# A minibinder against a Micromonospora flavin reductase

Target, flavin reductase from Micromonospora (possibly a single domain): MGDYPALHAPSRPDWACTVCGDEWPCPTRKRQLVELFGGNVRALVGYLRPYLVVANTELGRLSTRQVVERFIGWCARPPRGGWGGRVRKRQV

Starting binder, 73 residues: SRRRRLLRAARRILRAKSKRERKRLSREFEREFPGEKRIADLADALAEALPDLTPEERDETFEYAFDAIMAAQ

Co-folded model of the target and the binder:
């Protein structure tokens, strides 16, 4: 039995990932979504719109700008590669 | 209707051609519609965050979130 991709879904109303505990969408879910939509930003944004709507009503401590950036803004600059996370590296 | 006026005014923010114009339109919006700052912020945030989307895609995303804000009030 190979490792299956765990469902990185949001818990509500706190919007933490049910698997890793990071803010949803977590880094793992972002990579999965980029791969799933093959770099089609329009389709990816369409998938995330319902989540943005609900999260905007539930994450009241965040500004509207922060919610938009968290859920939608990253789609214009998707993670490179789509699979292998990189540990943060010092830039030279 | 108030909803239609809000939507029309916020779309001007969303479609502004520069950051300076967006800020000007946001201030005008807040004067015309006191208490509706979240709507102006939504339009400004989307315009800044998604420059690569078509105008139609930005409008659709804005309207989804706009409806949620209006329903929560």
């Amino acid at each position: 039995m190979g490792d299956y991709p765990a469902l990185h879904a949001p818990s509500r109303p706190d919007w933490a990932c049910t698997v890793c505990g990071d803010e949803w969408p977590c880094p793992t879910r972002k990579r999965q979504l980029v791969e799933l939509f093959g770099g089609n930003v329009r389709a990816l944004v369409g998938y995330l719109r319902p989540y943005l709507v609900v999260a905007n009503t539930e994450l009241g401590r965040l500004s509207t700008r922060q919610v938009v950036e968290r859920f939608i803004g990253w789609c214009a600059r998707p993670p490179r590669g789509g699979w292998g996370g990189r540990v943060r590296k010092r830039q030279v | 209707s108030r909803r239609r006026r809000l939507l029309r005014a916020a779309r001007r923010i969303l479609r502004a051609k520069s950051k300076r114009e967006r800020k000007r339109l946001s201030r005008e919006f807040e004067r015309e519609f006191p208490g509706e700052k979240r709507i102006a912020d939504l339009a400004d945030a989307l315009a800044e965050a998604l420059p690569d989307l078509t105008p139609e895609e930005r409008d659709e995303t804005f309207e989804y979130a706009f409806d949620a804000i209006m329903a929560a009030q």

The site is mostly helical. One stretch of the target runs from Val41 to Thr57 and includes Arg42, Val45, Arg49, Val53 and Asn56. Another carries Thr64, Arg65, Val68, Glu69, Ile72 and Gly73. Every structure here is a model, and every gain, loss or neutral effect is a computational estimate, not a measurement.

Each trial makes replacements in the template, the best design so far. The first template is the starting binder, which has no reliably modelled position on the target. Below, target residues are marked as such, and all others belong to the binder.

## Binder helices 3 and 4 and the loop between them

Trial 1 combines D44F and A49Y in helix 3 with Y64A in helix 4, and is predicted to impair binding. Aromatic rings are added to one helix and removed from the other, but neither design docks convincingly, so contacts cannot explain the difference.

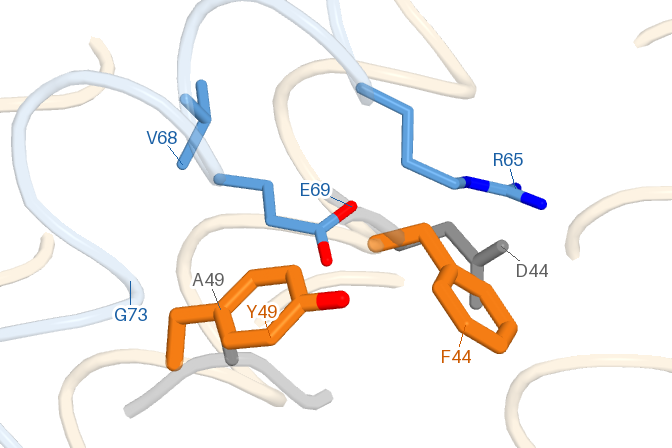
A49Y and D44F with target Arg65, Val68, Glu69 and Gly73; in the close-ups, old side chains are gray, new ones orange and target residues blue. Here and below, any dashes link polar atoms that lie close in one sampled model; the description keeps to bonds found in a majority of the models.

In trial 2, L50M in the loop and E57R in helix 4 are predicted to destabilize the complex. The first keeps a hydrophobic side chain and the second reverses a charge. The placement remains too uncertain to interpret.

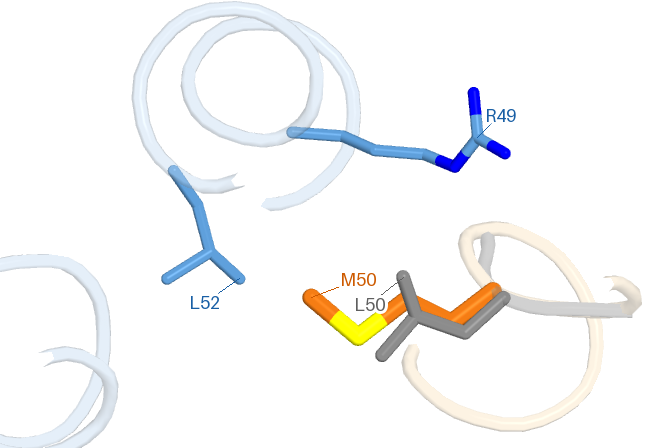
L50M with target Arg49 and Leu52, the old binder overlaid on the new pose.

Trial 3 pairs D44E with A49D and is predicted to impair binding. Helix 3 becomes more acidic, which might seem to suit a site bearing arginines, yet no dependable pose emerges.

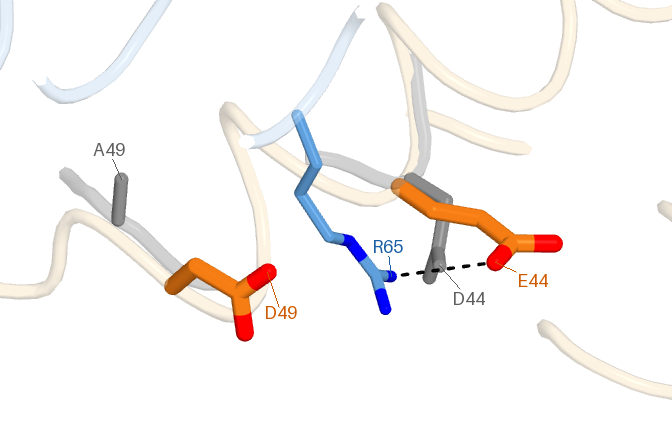
A49D and D44E with target Arg65, the old binder overlaid on the new pose.

Trial 4 tries R38M and E60N, which are predicted to destabilize the complex. Each removes a charge, from helix 3 and helix 4 respectively. Again there is no trustworthy interface to examine, and the starting binder remains the template.

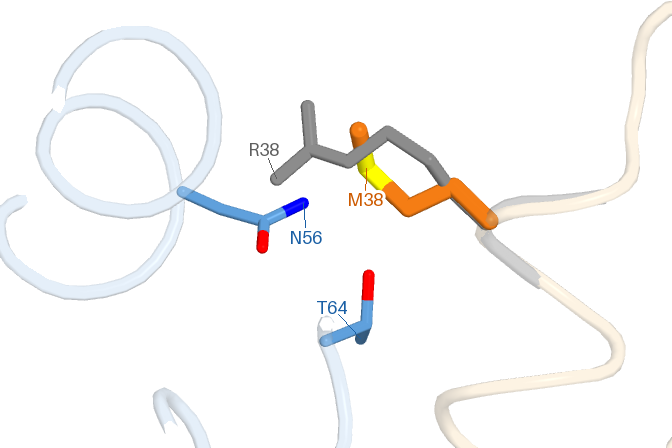
R38M with target Asn56 and Thr64, the old binder overlaid on the new pose.

Trial 5 introduces A49F, E57D and D67R, together predicted to improve binding. A well-defined pose appears. Phe49 lies against target Arg65, Glu69 and Gly73, where glycine's lack of a side chain plausibly leaves room for a ring. Asp57 forms a salt bridge with target Arg42, while Arg67 in helix 4 has no consistent partner. None can be credited alone, and all three enter the template.

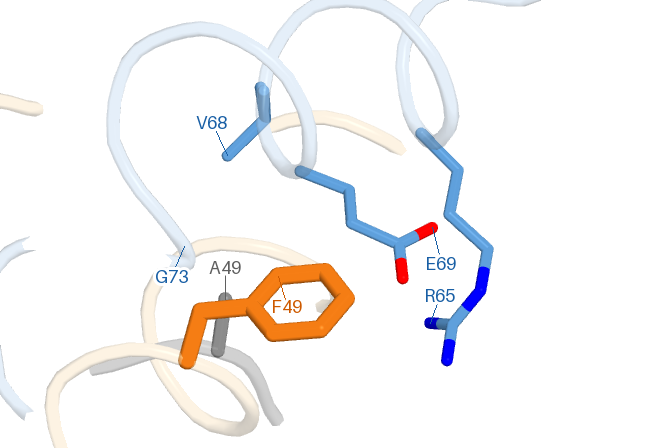
A49F with target Arg65, Val68, Glu69 and Gly73.

## Around target Arg42, Val45 and Arg49

With E48W in helix 3 and D57E, trial 6 is predicted to impair binding. In the template, Glu48 pairs with target Arg65 and Asp57 with target Arg42, whereas the variant has no reliable pose. Tryptophan removes a charge and adds much bulk, so it is the likelier cause, though it is not tested separately.

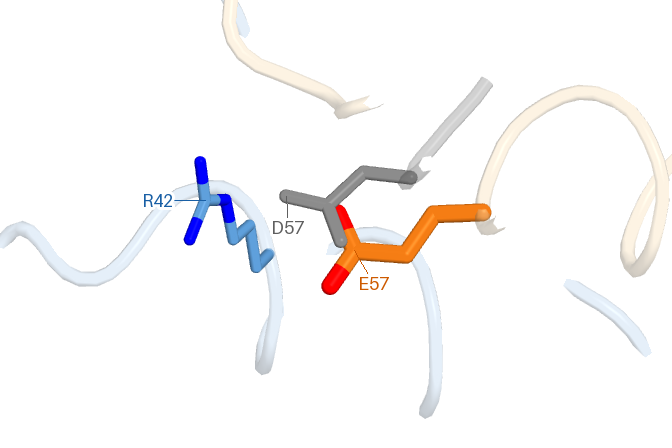
D57E with target Arg42.

Trial 7 makes D41E in helix 3 and L53F in the loop, and is predicted to stabilize the complex greatly. Asp41 only rests against target Thr64, while the longer Glu41 also hydrogen-bonds to its backbone. Phe53 keeps the leucine's contacts with target Val41 and Arg42 and extends to target Val45, probably covering more nonpolar surface. Both replacements are carried forward.

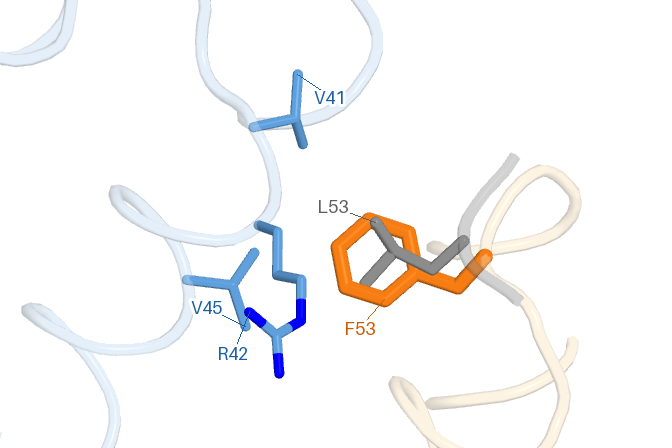
L53F with target Val41, Arg42 and Val45.

In trial 8, D57E and Y64P are predicted to improve binding substantially. Glu57, the original residue, keeps the salt bridge with target Arg42. Pro64 touches target Arg49 and Val53 as the tyrosine does, but no longer reaches target Pro50, and Ala68 loses its packing against target Val53.

New hydrogen bonds form elsewhere: from Arg38 to the backbone of target Asn56, from the Asp52 backbone to target Arg42, and from the Glu60 backbone to target Arg49. Proline usually disrupts a helix, but here its compact ring may let the binder settle differently. This variant becomes the template.

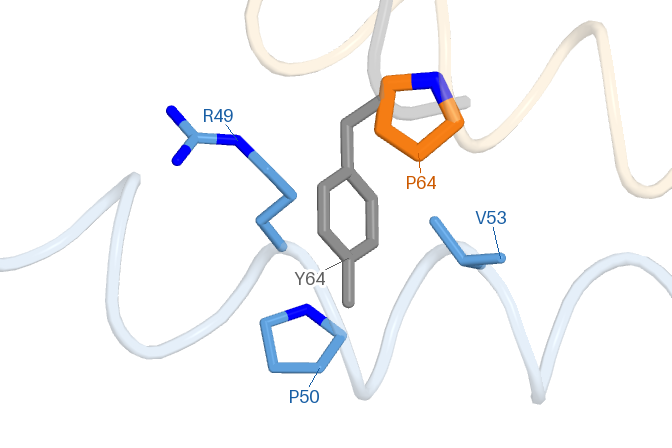
Y64P with target Arg49, Pro50 and Val53.

## Target Thr64 to Val68 and the neighbouring charges

Trial 9 combines L46A, E48K and A65F, and is predicted to destabilize the complex severely. No credible pose survives. In helix 3, alanine gives up the leucine that covers target Val68, and lysine puts a positive charge where Glu48 pairs with target Arg65. In helix 4, a large ring replaces an alanine that just grazes target Val53. Any of these could contribute.

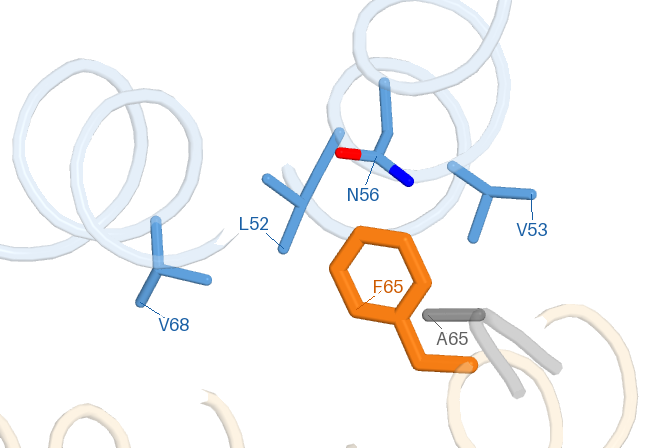
A65F with target Leu52, Val53, Asn56 and Val68.

E48N and E60Q, in trial 10, are predicted to leave binding essentially unchanged. The neutral amides give up the salt bridges to target Arg65 and Arg49, respectively, although Gln60 keeps the backbone hydrogen bond to target Arg49. These ion pairs appear dispensable, perhaps because water competes for surface charges. The template stays as it is.

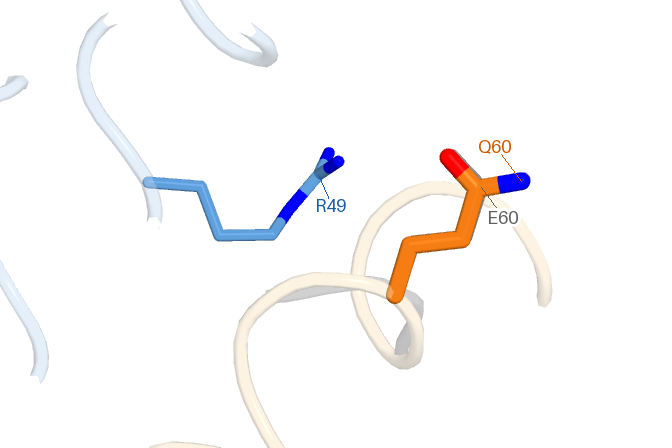
E60Q with target Arg49.

Trial 11 tests E41R with I69V in helix 4, and is predicted to have little effect on the complex. Arg41 still touches target Thr64 but lacks the glutamate's hydrogen bond and its contact with target Arg65. Asp44 also loses its salt bridge to that arginine. Position 69 is peripheral with either side chain. Evidently position 41 can tolerate a charge reversal.

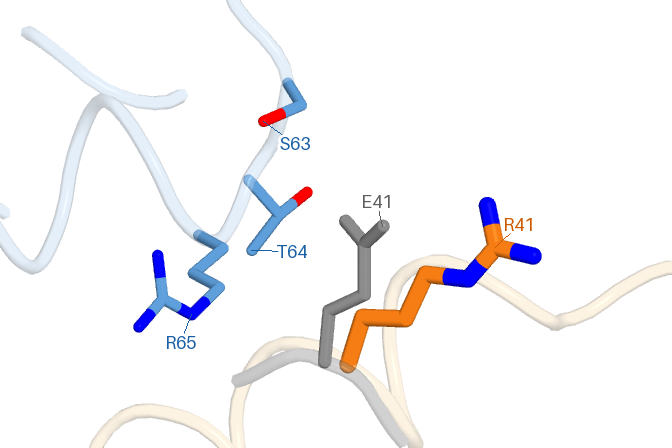
E41R with target Ser63, Thr64 and Arg65.

## The nonpolar contacts and their polar borders

Trial 12 brings together E41N, F49K and F53L, and is predicted to impair binding. Lys49 gains a salt bridge with target Glu69 but loses the ring's contact with target Val68, from which Leu46 also withdraws. Leu53 keeps target Arg42 but not target Val41 or Val45, and Asn41 hardly reaches target Thr64. The Asp52 backbone loses its hydrogen bond to target Arg42, which instead gains an ion pair with Glu60. The new salt bridges apparently fail to make up for these losses.

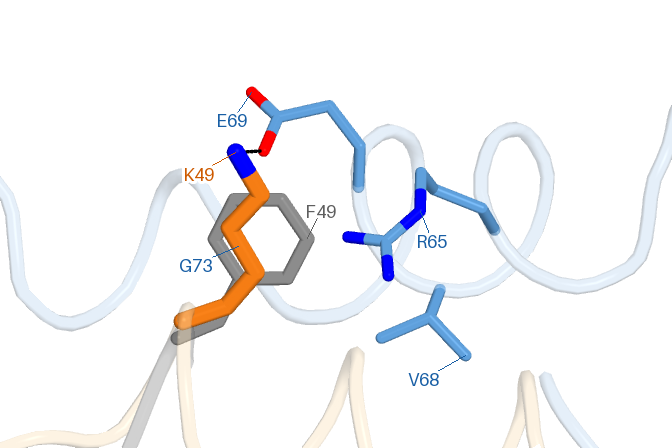
F49K with target Arg65, Val68, Glu69 and Gly73.

In trial 13, T61P and P64E in helix 4 are predicted to destabilize the complex. Glu64 retains the proline's contacts and adds a salt bridge with target Arg49. However, Pro61 lacks the threonine's hydrogen bond to that arginine, the Glu60 backbone loses its own, and Phe49 slips off target Val68. Well-placed hydrogen bonds may matter more here than an extra charge.

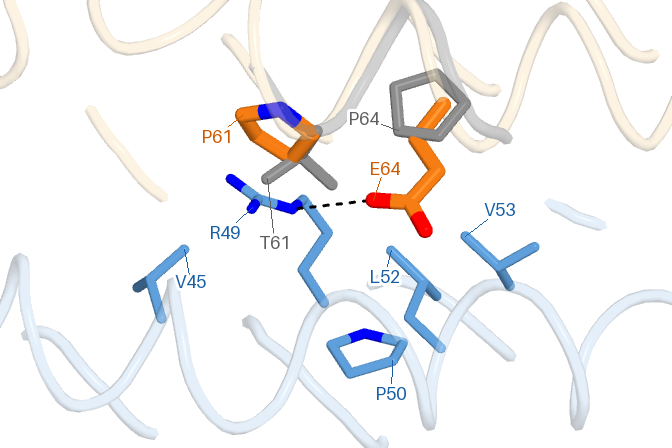
P64E and T61P with target Val45, Arg49, Pro50, Leu52 and Val53.

Trial 14 pairs L46Q with E57K and is predicted to impair binding sharply. The binder no longer holds a defined position. A polar amide replaces the leucine against target Val68, and a positive charge replaces the partner of target Arg42. Both are plausible mismatches, and the trial cannot separate them.

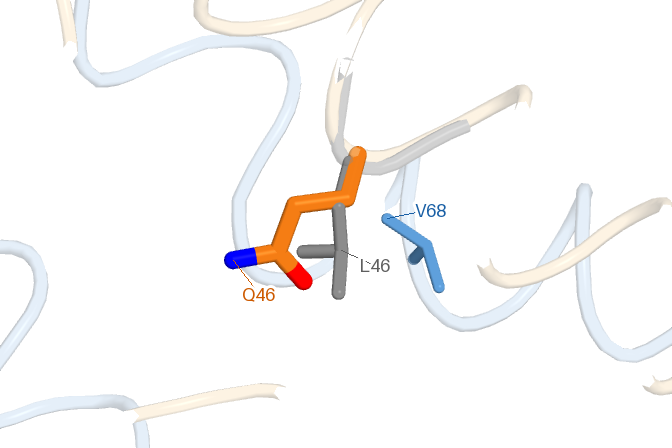
L46Q with target Val68, the variant overlaid on the template's pose.

For trial 15, E41D and F49K are predicted to destabilize the complex greatly. The binder adopts a different pose, in which neither new residue keeps a lasting contact. The template's hydrogen bond from Glu41 to target Thr64 is gone, as is the packing of Phe49 against target Val68, Glu69 and Gly73. Together they may help to fix helix 3 in place.

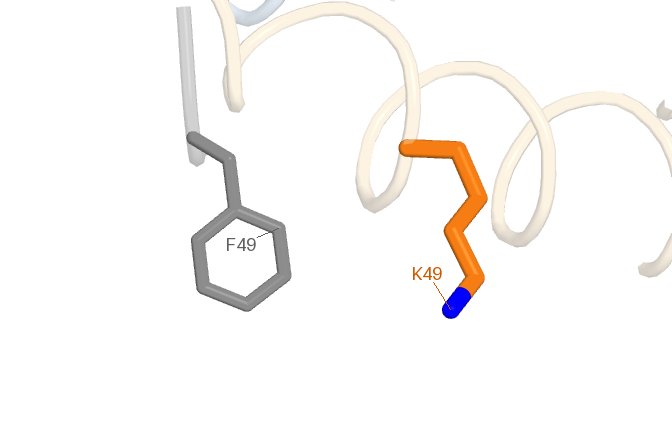
F49K, with the old binder overlaid on the new pose and no target residue near enough to draw.

Trial 16 combines F49K, E60D and P64S, and is predicted to impair binding. This time Lys49 keeps the ring's neighbours and pairs with target Glu69, but it also approaches the like charge of target Arg77. Asp60 loses the glutamate's bonds to target Arg49, Ser64 misses target Val53, and Leu46 leaves target Val68. The cost is probably spread across both helices.

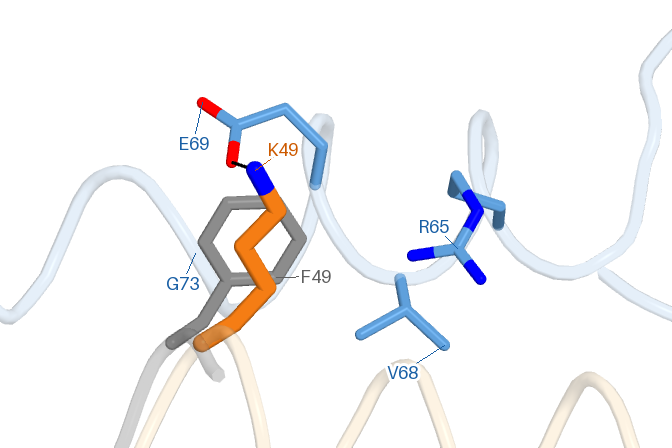
F49K with target Arg65, Val68, Glu69 and Gly73.

Trial 17 makes E41D, L46Q and A68T, which are predicted to destabilize the complex markedly. Asp41 touches target Thr64 without the hydrogen bond, and Gln46 only brushes target Val68 and Ile72. In helix 4, Thr68 packs against target Val53, which the alanine merely skims, while Pro64 loses that contact. As in trials 9 and 14, losing Leu46 accompanies a large predicted decline, suggesting a need for nonpolar bulk there.

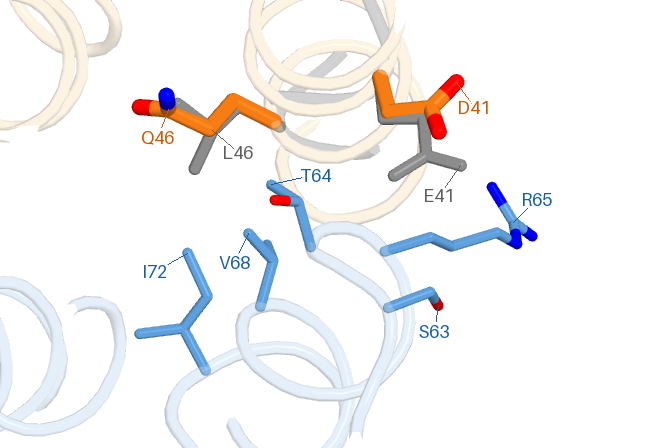
E41D and L46Q with target Ser63, Thr64, Arg65, Val68 and Ile72.

In trial 18, E41R, L42Y and F49Y, all in helix 3, are predicted to impair binding severely. Leu42 touches only target Thr64, whereas Tyr42 also reaches target Leu52, Asn56 and Val68. Tyr49 hydrogen-bonds to target Arg65 and Glu69 but leaves target Val68. Arg41 lacks the glutamate's hydrogen bond, Arg38 loses its bond to target Thr64, and Pro64 parts from target Arg49. Since trial 11 tolerates Arg41, the tyrosines are the likelier cause, perhaps by crowding the interface.

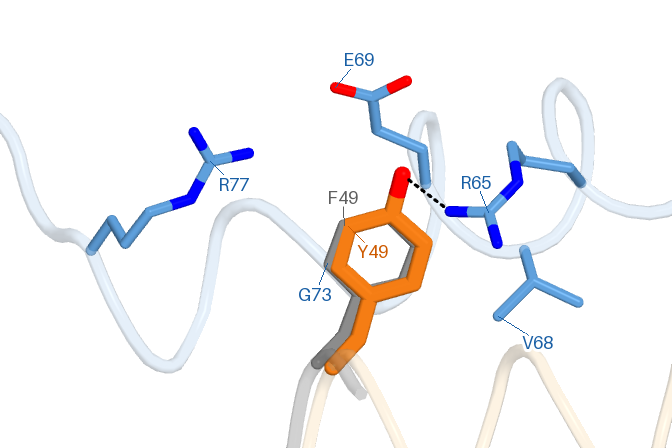
F49Y with target Arg65, Val68, Glu69, Gly73 and Arg77.

Trial 19 joins E41R with E48N and is predicted to leave the complex about as stable as before. Arg41 and Asn48 barely reach target Thr64 and Arg65, respectively. Both Asp44 and position 48 lose their salt bridges to target Arg65, Arg38 loses its bond to target Thr64, and Phe49 its contact with target Val68. These losses would suggest a decline, so this part of the interface seems forgiving.

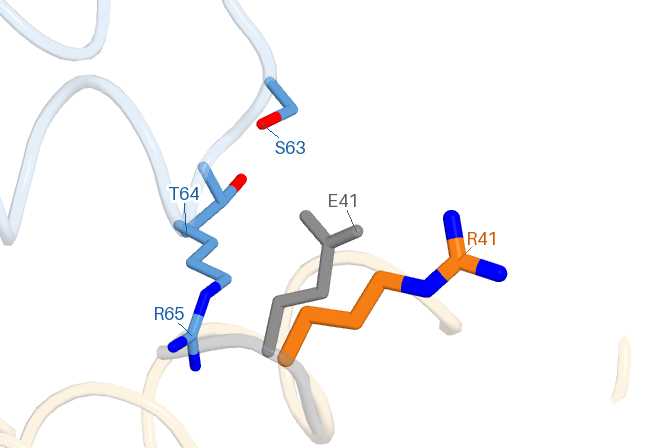
E41R with target Ser63, Thr64 and Arg65.

## The interface as a whole

The best design comes from trial 8. It carries D41E, A49F, L53F, Y64P and D67R, has a confidently modelled interface, and is predicted to bind far better than the starting binder.

Final binder: SRRRRLLRAARRILRAKSKRERKRLSREFEREFPGEKRIAELADALAEFLPDFTPEERDETFEPAFRAIMAAQ

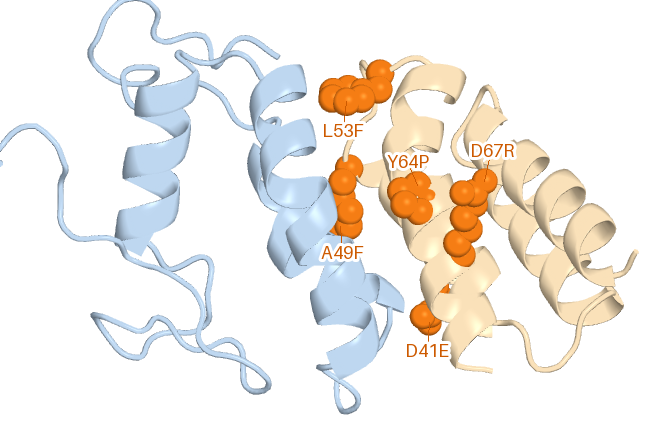
The final complex, with the target pale blue, the binder pale orange and side chains that differ from the start as orange spheres.

Because replacements always come in groups, preferences at single positions are inferences. The predictions favor a nonpolar centre: Ala45 and Leu46 against target Val68, Phe49 across target Val68, Glu69 and Gly73, Leu50 against target Val45 and Ile72, and Phe53 over target Val41, Arg42 and Val45.

In helix 4, they favor an acidic residue at 57 facing target Arg42, hydrogen bonds from Thr61 and the backbone of residue 60 to target Arg49, and a compact Pro64 beside target Val53. At the far end of the interface, Arg38 hydrogen-bonds to target Asn56 and Thr64. Position 41 accepts long side chains, glutamate or arginine, and neutral amides can replace the acids at 48 and 60.

The predictions argue against small or polar residues at 46, lysine or tyrosine at 49, tyrosine at 42, proline at 61, positive charge at 57, and tryptophan or lysine at 48. Above all, they favor preserving the nonpolar packing and the hydrogen bonds to target Arg49 over trading them for extra salt bridges.